# A nanobody against ribonuclease VapC

A phenylalanine near the end of a helix lends its aromatic ring to a site on ribonuclease VapC from Thiomonas arsenitoxydans, with small nonpolar residues nearby and charged ones around them. All structures and binding outcomes here are computational estimates, and none has been measured.

Target sequence: MVDSSAWLEYFADGPSAEHFAPIIEKPEALLVPTITLFEVFKRVAVQRDENDAIACVAVMQQGEVVPIDAARALQAAKLSLKHRLPTADSLIYATAQQAGAELWTQNADFEGLPGVRHFSKARI

Starting nanobody: QVQLQESGGGLVQAGGSLRLSCAASGSVLGILMVGWYRQAPGKEREFVAGITILGATKYADSVKGRFTISRDNDTVYLQMNSLKPEDTAVYYCAASRHVRRRRAESYAYWGQGTQVTVSS

A model of the two together, with the target as the first chain:
Amino acid sequence: MVDSSAWLEYFADGPSAEHFAPIIEKPEALLVPTITLFEVFKRVAVQRDENDAIACVAVMQQGEVVPIDAARALQAAKLSLKHRLPTADSLIYATAQQAGAELWTQNADFEGLPGVRHFSKARI
Amino acid sequence: QVQLQESGGGLVQAGGSLRLSCAASGSVLGILMVGWYRQAPGKEREFVAGITILGATKYADSVKGRFTISRDNDTVYLQMNSLKPEDTAVYYCAASRHVRRRRAESYAYWGQGTQVTVSS
């Protein structure tokens, strides 16, 4: 799995895009929590336009889209309290943990958590 | 299946300007990067400029400050200013469903090319 920070870095061809390219470019093996669709769509629609946002999330949906059910929501709330994670981050982390998937991210909120592969943002 | 059509090439005096266009058609959803490449006689094809779906741009050092890449819907433009004789080449539009071409199996769609000739 990747979080929205990794998706946005990849789409922008940012300094760290090469770290996320290997997992993103194999979409058939990629889990995509619905909250990451929300975050990417909103960010791109504000920074660019809705047409570009639609194109980005269409690429993301080539992966396996994972909805948030009650069990994931409750586990996310527990992880949010335990690790002081924001709501969206806790939902992503709960999804990764329930699927037994490694989470690849450049978001510092996940740094040091079990099952996370964190990449520091490169200086521009 | 993506079709790319270049236009806007031609003959121009040194110091002049040209604007190249690349129109994409077919299955264009999911194209994440479009770029311009050029090939001079006896040389290998080289990168000139690229633009991502999010509008981020990259330029070869040899054209930075003189060329500008931009995108409007399914059309990508290359504005070429302060042209020099060494800019003479066939210019190719290319498109990719990947932002970085790290695997041999990644597709790059190519146009037929447009000739740019800069006379001294």
């Amino acid at each position: 799995m990747v979080d929205s920070s990794a998706w946005l870095e990849y789409f922008a061809d940012g300094p760290s895009a090469e770290h996320f390219a290997p997992i993103i470019e194999k979409p058939e093996a990629l889990l995509v929590p619905t909250i990451t669709l929300f975050e990417v769509f909103k960010r791109v629609a504000v920074q660019r336009d809705e047409n570009d946002a639609i194109a980005c999330v269409a690429v993301m949906q080539q992966g396996e889209v994972v909805p948030i059910d009650a069990a994931r929501a409750l586990q996310a709330a527990k992880l949010s309290l335990k690790h002081r994670l924001p709501t969206a981050d806790s939902l992503i982390y709960a999804t990764a943990q329930q699927a037994g998937a490694e989470l690849w991210t450049q978001n510092a909120d996940f740094e040091g958590l079990p099952g996370v592969r964190h990449f520091s943002k490169a200086r521009i | 299946q993506v079709q790319l059509q270049e236009s806007g090439g031609g003959l121009v005096q040194a110091g002049g300007s040209l604007r190249l266009s690349c129109a994409a058609s077919g299955s264009v959803l999911g194209i994440l990067m479009v770029g311009w490449y050029r090939q001079a006689p006896g040389k290998e094809r080289e990168f000139v400029a690229g633009i991502t779906i999010l509008g981020a741009t990259k330029y070869a050092d040899s054209v930075k400050g003189r060329f500008t890449i931009s995108r409007d819907n399914d059309t990508v433009y290359l504005q070429m200013n302060s042209l020099k004789p060494e800019d003479t080449a066939v210019y190719y539009c290319a498109a990719s469903r990947h932002v970085r071409r790290r695997r041999a199996e990644s597709y790059a769609y190519w146009g037929q090319g447009t000739q740019v000739t800069v006379s001294s």

Numbering is sequential along each chain, with no antibody scheme, and every mutation is in the binder. Initially, the binder's CDR1 loop lays Leu29 and Leu32 on the target's helices, CDR2 brings Ile53 and Leu54 against target Phe11, and CDR3 reaches target Tyr10, Asp13 and Glu25. Binder Lys58 and Arg71 form salt bridges with target Asp13 and Asp52, respectively.

Round 1. The mutation p.Val99Ser replaces a CDR3 valine that rests against target Tyr10 and Asp13 and hydrogen-bonds to Tyr10 through its backbone. The variant is predicted to be a stronger binder than the start and becomes the working design. Serine keeps that bond and adds hydrogen bonds to the backbone of target Tyr10 and Phe11, while binder Arg100 meets target Ala21. The small hydroxyl probably satisfies backbone groups that valine cannot.

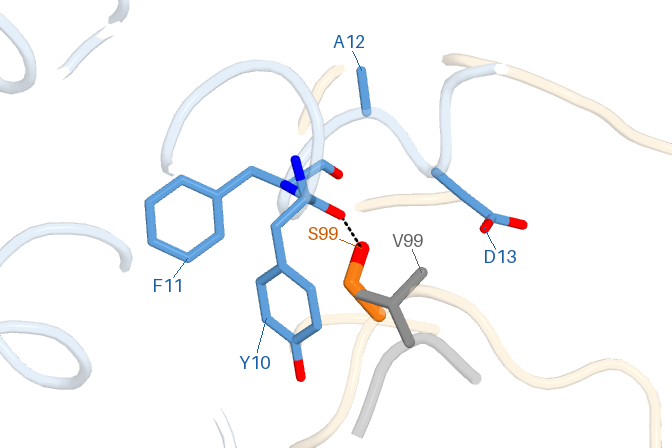
Close-up of p.Val99Ser, with the old side chain gray, the new one orange, and target Tyr10, Phe11, Ala12 and Asp13 blue. Each close-up shows one of several predicted models, with close polar atoms joined by dashes; the description keeps to bonds found in a majority of the models.

Round 2. Here p.Ser99Arg replaces that hydrogen-bonding serine, and p.Arg101Glu reverses a CDR3 charge that has no steady partner. All told, the variant is predicted to bind far more weakly and is set aside. No reliable bound structure emerges. Arginine may be too long to sit against the target backbone, though the glutamate could also contribute.

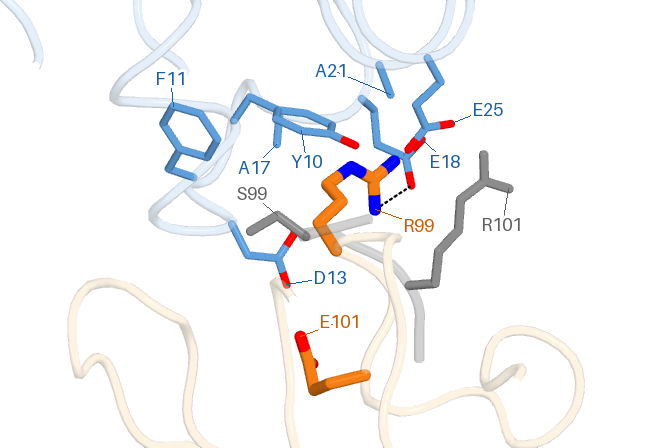
The p.Ser99Arg and p.Arg101Glu sites with target Tyr10, Phe11, Asp13 and Glu18.

Round 3. This round combines p.Leu54Ala, p.Arg97Gly and p.Arg101His. Leu54 nestles against target Phe11, Ala12 and Val44, Arg97 grazes target Tyr10, and Arg101 has no settled contact. Predicted binding is sharply reduced, so the working design stands. The model cannot place the variant with confidence, and lost nonpolar contact at position 54 is one plausible cause.

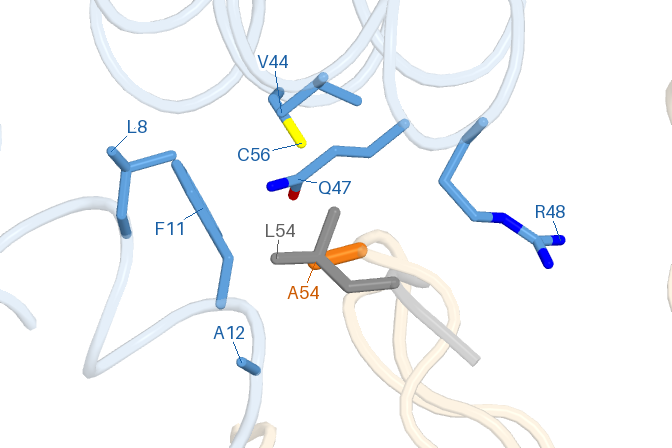
The p.Leu54Ala site with target Phe11, Ala12 and Val44.

Round 4. On its own, p.Ile53Leu alters a CDR2 residue now lying against target Asp52 and Cys56. The complex is expected to form far less readily, and isoleucine stays. There is no trustworthy structure to inspect, but these side chains are isomers, so shape probably matters: isoleucine branches closer to the backbone than leucine does.

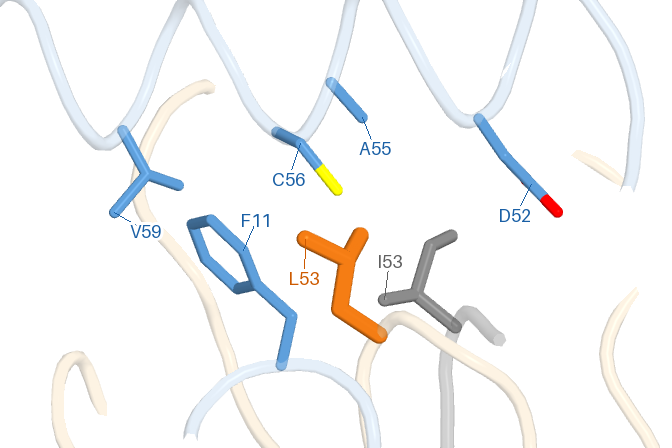
The p.Ile53Leu site with target Phe11, Asp52 and Cys56.

Round 5. In CDR2, p.Thr52Ser accompanies p.Ala56Asp. Thr52 hydrogen-bonds to the backbone of target Phe11 and leans on target Ala12, which binder Ala56 only brushes. The predicted outcome is a gain of affinity, and both mutations are kept. Both new residues contact target Ala12, although the hydrogen bond disappears. Binder Met33 and Ile53 gain contacts with target Asp13 and Phe11, respectively, while contacts with target Asp52, Ile54 and Val59 are lost. The binder may be settling differently, and neither mutation can take sole credit.

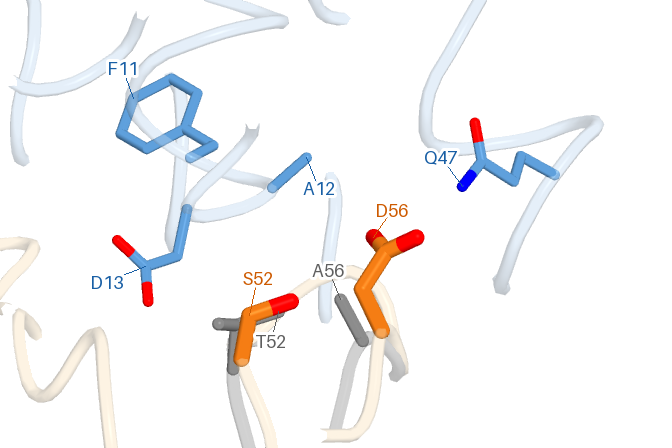
The p.Thr52Ser and p.Ala56Asp sites with target Phe11, Ala12 and Asp13.

Round 6. In CDR3, p.His98Leu changes a residue resting on target Glu25, and p.Arg101Leu one that skims target Asp13 and Glu18. The variant is predicted to bind about as well as the working design and is not adopted. Leu98 still touches Glu25, while Leu101 lies against Asp13 and hydrogen-bonds to it through its own backbone. Placing nonpolar groups beside acids may offset the added contact.

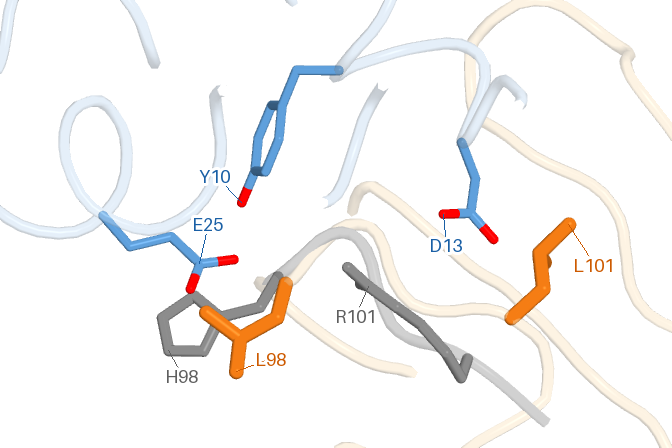
The p.Arg101Leu and p.His98Leu sites with target Asp13 and Glu25, the old binder overlaid on the new pose.

Round 7. With p.Leu54Tyr and p.Ser99Lys, the changes fall on the leucine covering target Phe11, Ala12 and Val44 and the serine currently hydrogen-bonded to target Tyr10 and Asp13. Overall, the variant is computed to bind far more weakly and is dropped. It finds no convincing placement, perhaps because either larger side chain crowds a close fit.

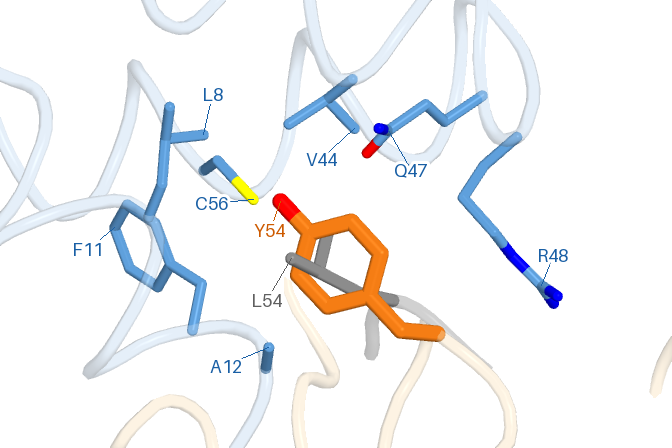
The p.Leu54Tyr site with target Phe11, Ala12 and Val44.

Round 8. The mutations are p.Ser52Leu, p.Ile53Leu, p.Leu54Val and p.Arg100Ser. The three CDR2 residues together cover target Phe11, Ala12, Val44 and Cys56, while Arg100 forms a salt bridge with target Glu25. Modelled binding is greatly reduced, and none is kept. The bound arrangement is uncertain. Given round 4, p.Ile53Leu could suffice to explain the loss, so little can be inferred about the others.

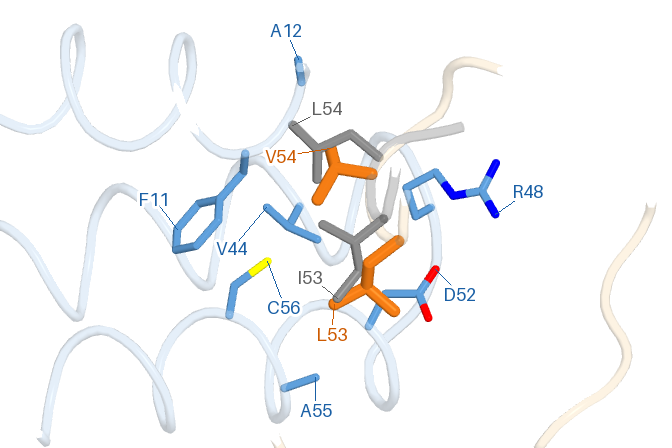
The p.Leu54Val and p.Ile53Leu sites with target Phe11, Val44 and Cys56.

Round 9. In CDR1, p.Gly30Pro replaces a glycine just reaching target Val59, while p.Arg101Leu again replaces the arginine skimming target Asp13 and Glu18. The complex is predicted to form far less readily, leaving the working design unchanged. No dependable structure results. Since round 6 accommodates Leu101, suspicion falls on proline, which restricts the backbone where glycine leaves it free.

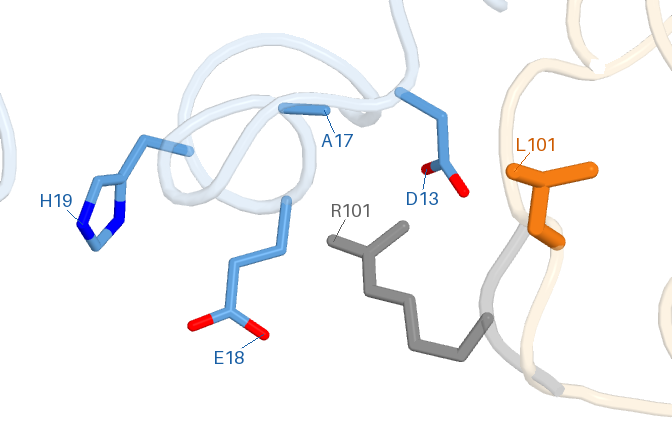
The p.Arg101Leu site with target Asp13 and Glu18, the variant overlaid on the earlier design's pose.

Round 10. The same lightly touching positions receive p.Gly30Pro and p.Arg101Leu, now with p.Arg103Lys at a CDR3 position lacking steady contact. The prediction is a loss of affinity, and the variant is set aside. Pro30 meets target Ala55 and Val59, and Leu101 engages target Asp13, but binder Leu29 leaves target Ala55 and Ala58. Lys103 has no lasting partner, so the contacts do not explain why this loss is milder than the previous one.

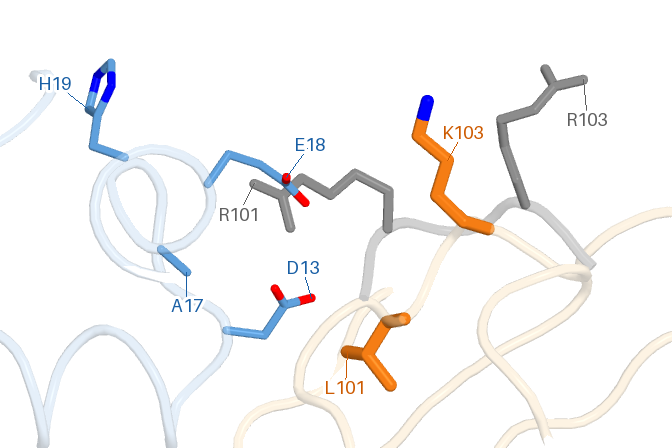
The p.Arg101Leu and p.Arg103Lys sites with target Asp13, Ala17, Glu18 and His19.

Round 11. This round joins p.Ser52Arg, p.Ser99Ile and p.Arg101Lys. Ser52 touches target Ala12, Ser99 bonds to target Tyr10 and Asp13, and Arg101 grazes target Asp13 and Glu18. The variant is predicted to be a much weaker binder than the working design and is discarded. With no reliable complex to examine, crowding at either serine position and loss of the Ser99 hydroxyl remain reasonable guesses.

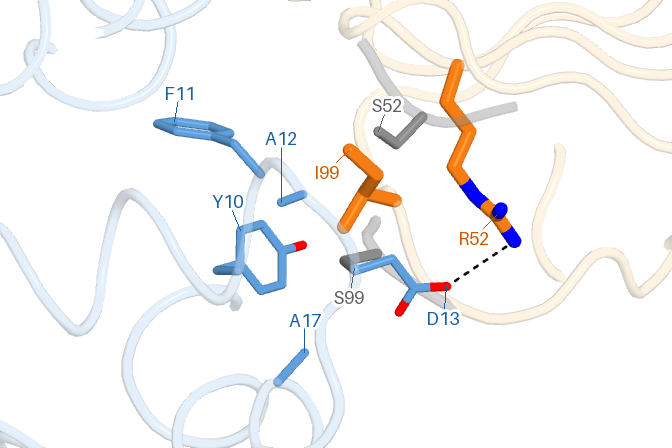
The p.Ser99Ile and p.Ser52Arg sites with target Tyr10, Phe11, Ala12 and Asp13.

Round 12. CDR3 receives p.Arg97His, p.Arg101Leu and p.Ala104Glu. Arg97 brushes target Tyr10, Arg101 brushes target Asp13 and Glu18, and Ala104 has no steady contact. All told, the variant is expected to bind more strongly and becomes the working design. Of the new residues, only Leu101 holds the target, again through contact and a backbone hydrogen bond with Asp13. Binder Ser52 now bonds to the backbone of target Phe11, and contacts with target Asp52 and Val59 return, while binder Leu32 leaves target Tyr10 and Met33 leaves target Asp13. The benefit may therefore be partly indirect.

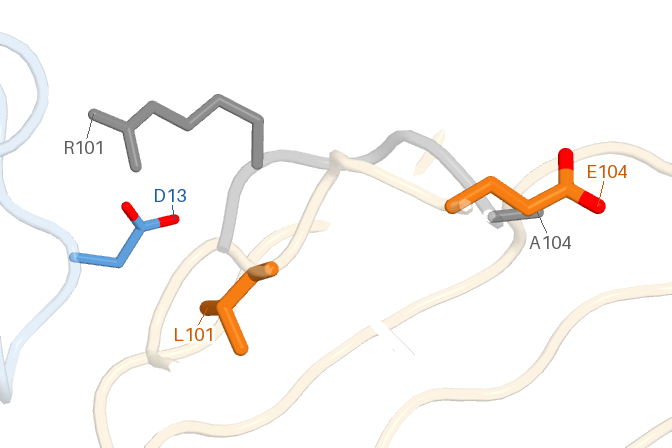
The p.Arg101Leu and p.Ala104Glu sites with target Asp13, the old binder overlaid on the new pose.

Round 13. Next come p.Leu54Tyr, p.Asp56Gln and p.Ser99His. Leu54 covers its nonpolar patch and bonds through its backbone to target Gln47, Asp56 touches target Ala12, and Ser99 bonds to target Tyr10 and Phe11. Predicted binding falls steeply, and the working design stands. No clear binding mode appears. As in round 7, added bulk at positions 54 and 99 is a likely cause.

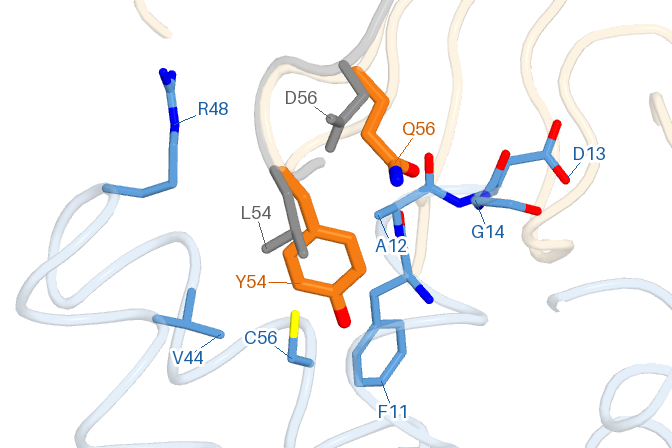
The p.Leu54Tyr and p.Asp56Gln sites with target Phe11, Ala12 and Val44, the variant overlaid on the earlier design's pose.

Round 14. The mutations are p.Leu29Phe, p.Ile53Pro, p.Leu54Ala and p.Gly55His. Leu29 lies along target Ile54, Ala55 and Ala58, binder Ile53 and Leu54 both press on target Phe11, and Gly55 just reaches target Arg48. The complex is computed to form far less readily, and all four are dropped. Its geometry is unresolved, but disruption of the CDR2 contacts around Phe11 seems plausible.

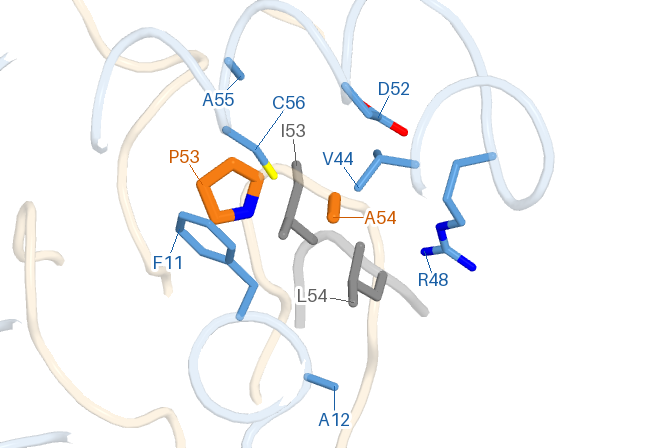
The p.Leu54Ala and p.Ile53Pro sites with target Phe11, Val44, Asp52 and Cys56.

Round 15. Here p.Met33Ala shortens a CDR1 residue now without steady contact, and p.Arg103Lys replaces an arginine now salt-bridged to target Glu18. The predicted outcome is a gain of affinity, and both are carried forward. Neither new residue keeps hold of the target, and the salt bridge is gone, so the contacts leave this gain unexplained.

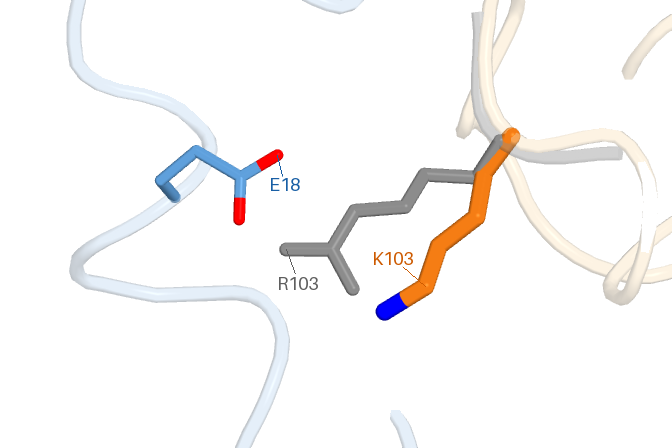
The p.Arg103Lys site with target Glu18.

Round 16. This round combines p.Gly30Val, p.Asp56Ser, p.Thr57Ala and p.His98Lys. Gly30 grazes target Val59, Asp56 touches target Ala12, Thr57 has no stable partner, and His98 rests on target Glu25. The variant is predicted to be a stronger binder than the working design and replaces it. Val30 meets target Ala55 and Val59 as binder Leu29 leaves target Ala55 and Ala58. Ser56 adds a hydrogen bond to the backbone of target Ala12, Lys98 stays against Glu25, and Ala57 remains unengaged. The valine's nonpolar contact and the serine's bond may both help, but their effects cannot be separated.

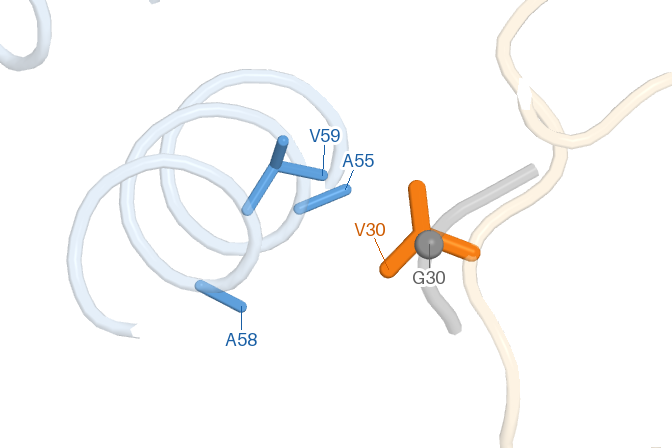
The p.Gly30Val site with target Ala55, Ala58 and Val59.

The design from round 16 is the best overall and is predicted to bind far more strongly than the start. It accumulates the mutations of rounds 1, 5, 12, 15 and 16, with serine superseding aspartate at position 56.

Final nanobody: QVQLQESGGGLVQAGGSLRLSCAASGSVLVILAVGWYRQAPGKEREFVAGISILGSAKYADSVKGRFTISRDNDTVYLQMNSLKPEDTAVYYCAASHKSRLRKEESYAYWGQGTQVTVSS

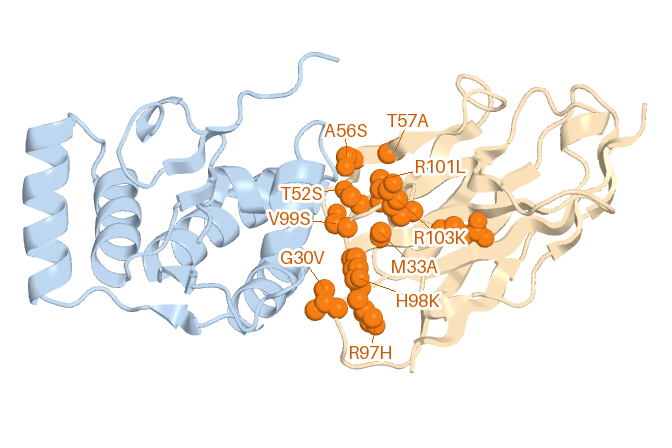
The whole final complex, with the target pale blue, the binder pale orange and side chains that differ from the start as orange spheres.

The predictions favor a binder that surrounds target Phe11 with aliphatic side chains and offers small hydroxyls to the nearby backbone. Binder Leu32, Ile53 and Leu54 supply the nonpolar core, which Val30 extends onto target Ala55 and Val59. Binder Ser99, Ser52 and Ser56 bond to the target backbone from Tyr10 to Ala12, though only the benefit of Ser99 is shown in isolation. Around this core, binder Lys58, Arg71 and Arg100 pair with target Asp13, Asp52 and Glu25, respectively. Binder Leu101 also engages Asp13, but its value depends on the accompanying mutations.

The predictions disfavor reshaping binder Ile53, even to leucine. With less certainty, because these changes come in combinations, they also argue against shrinking or enlarging Leu54, placing bulky residues at positions 52 or 99, and putting proline at position 30.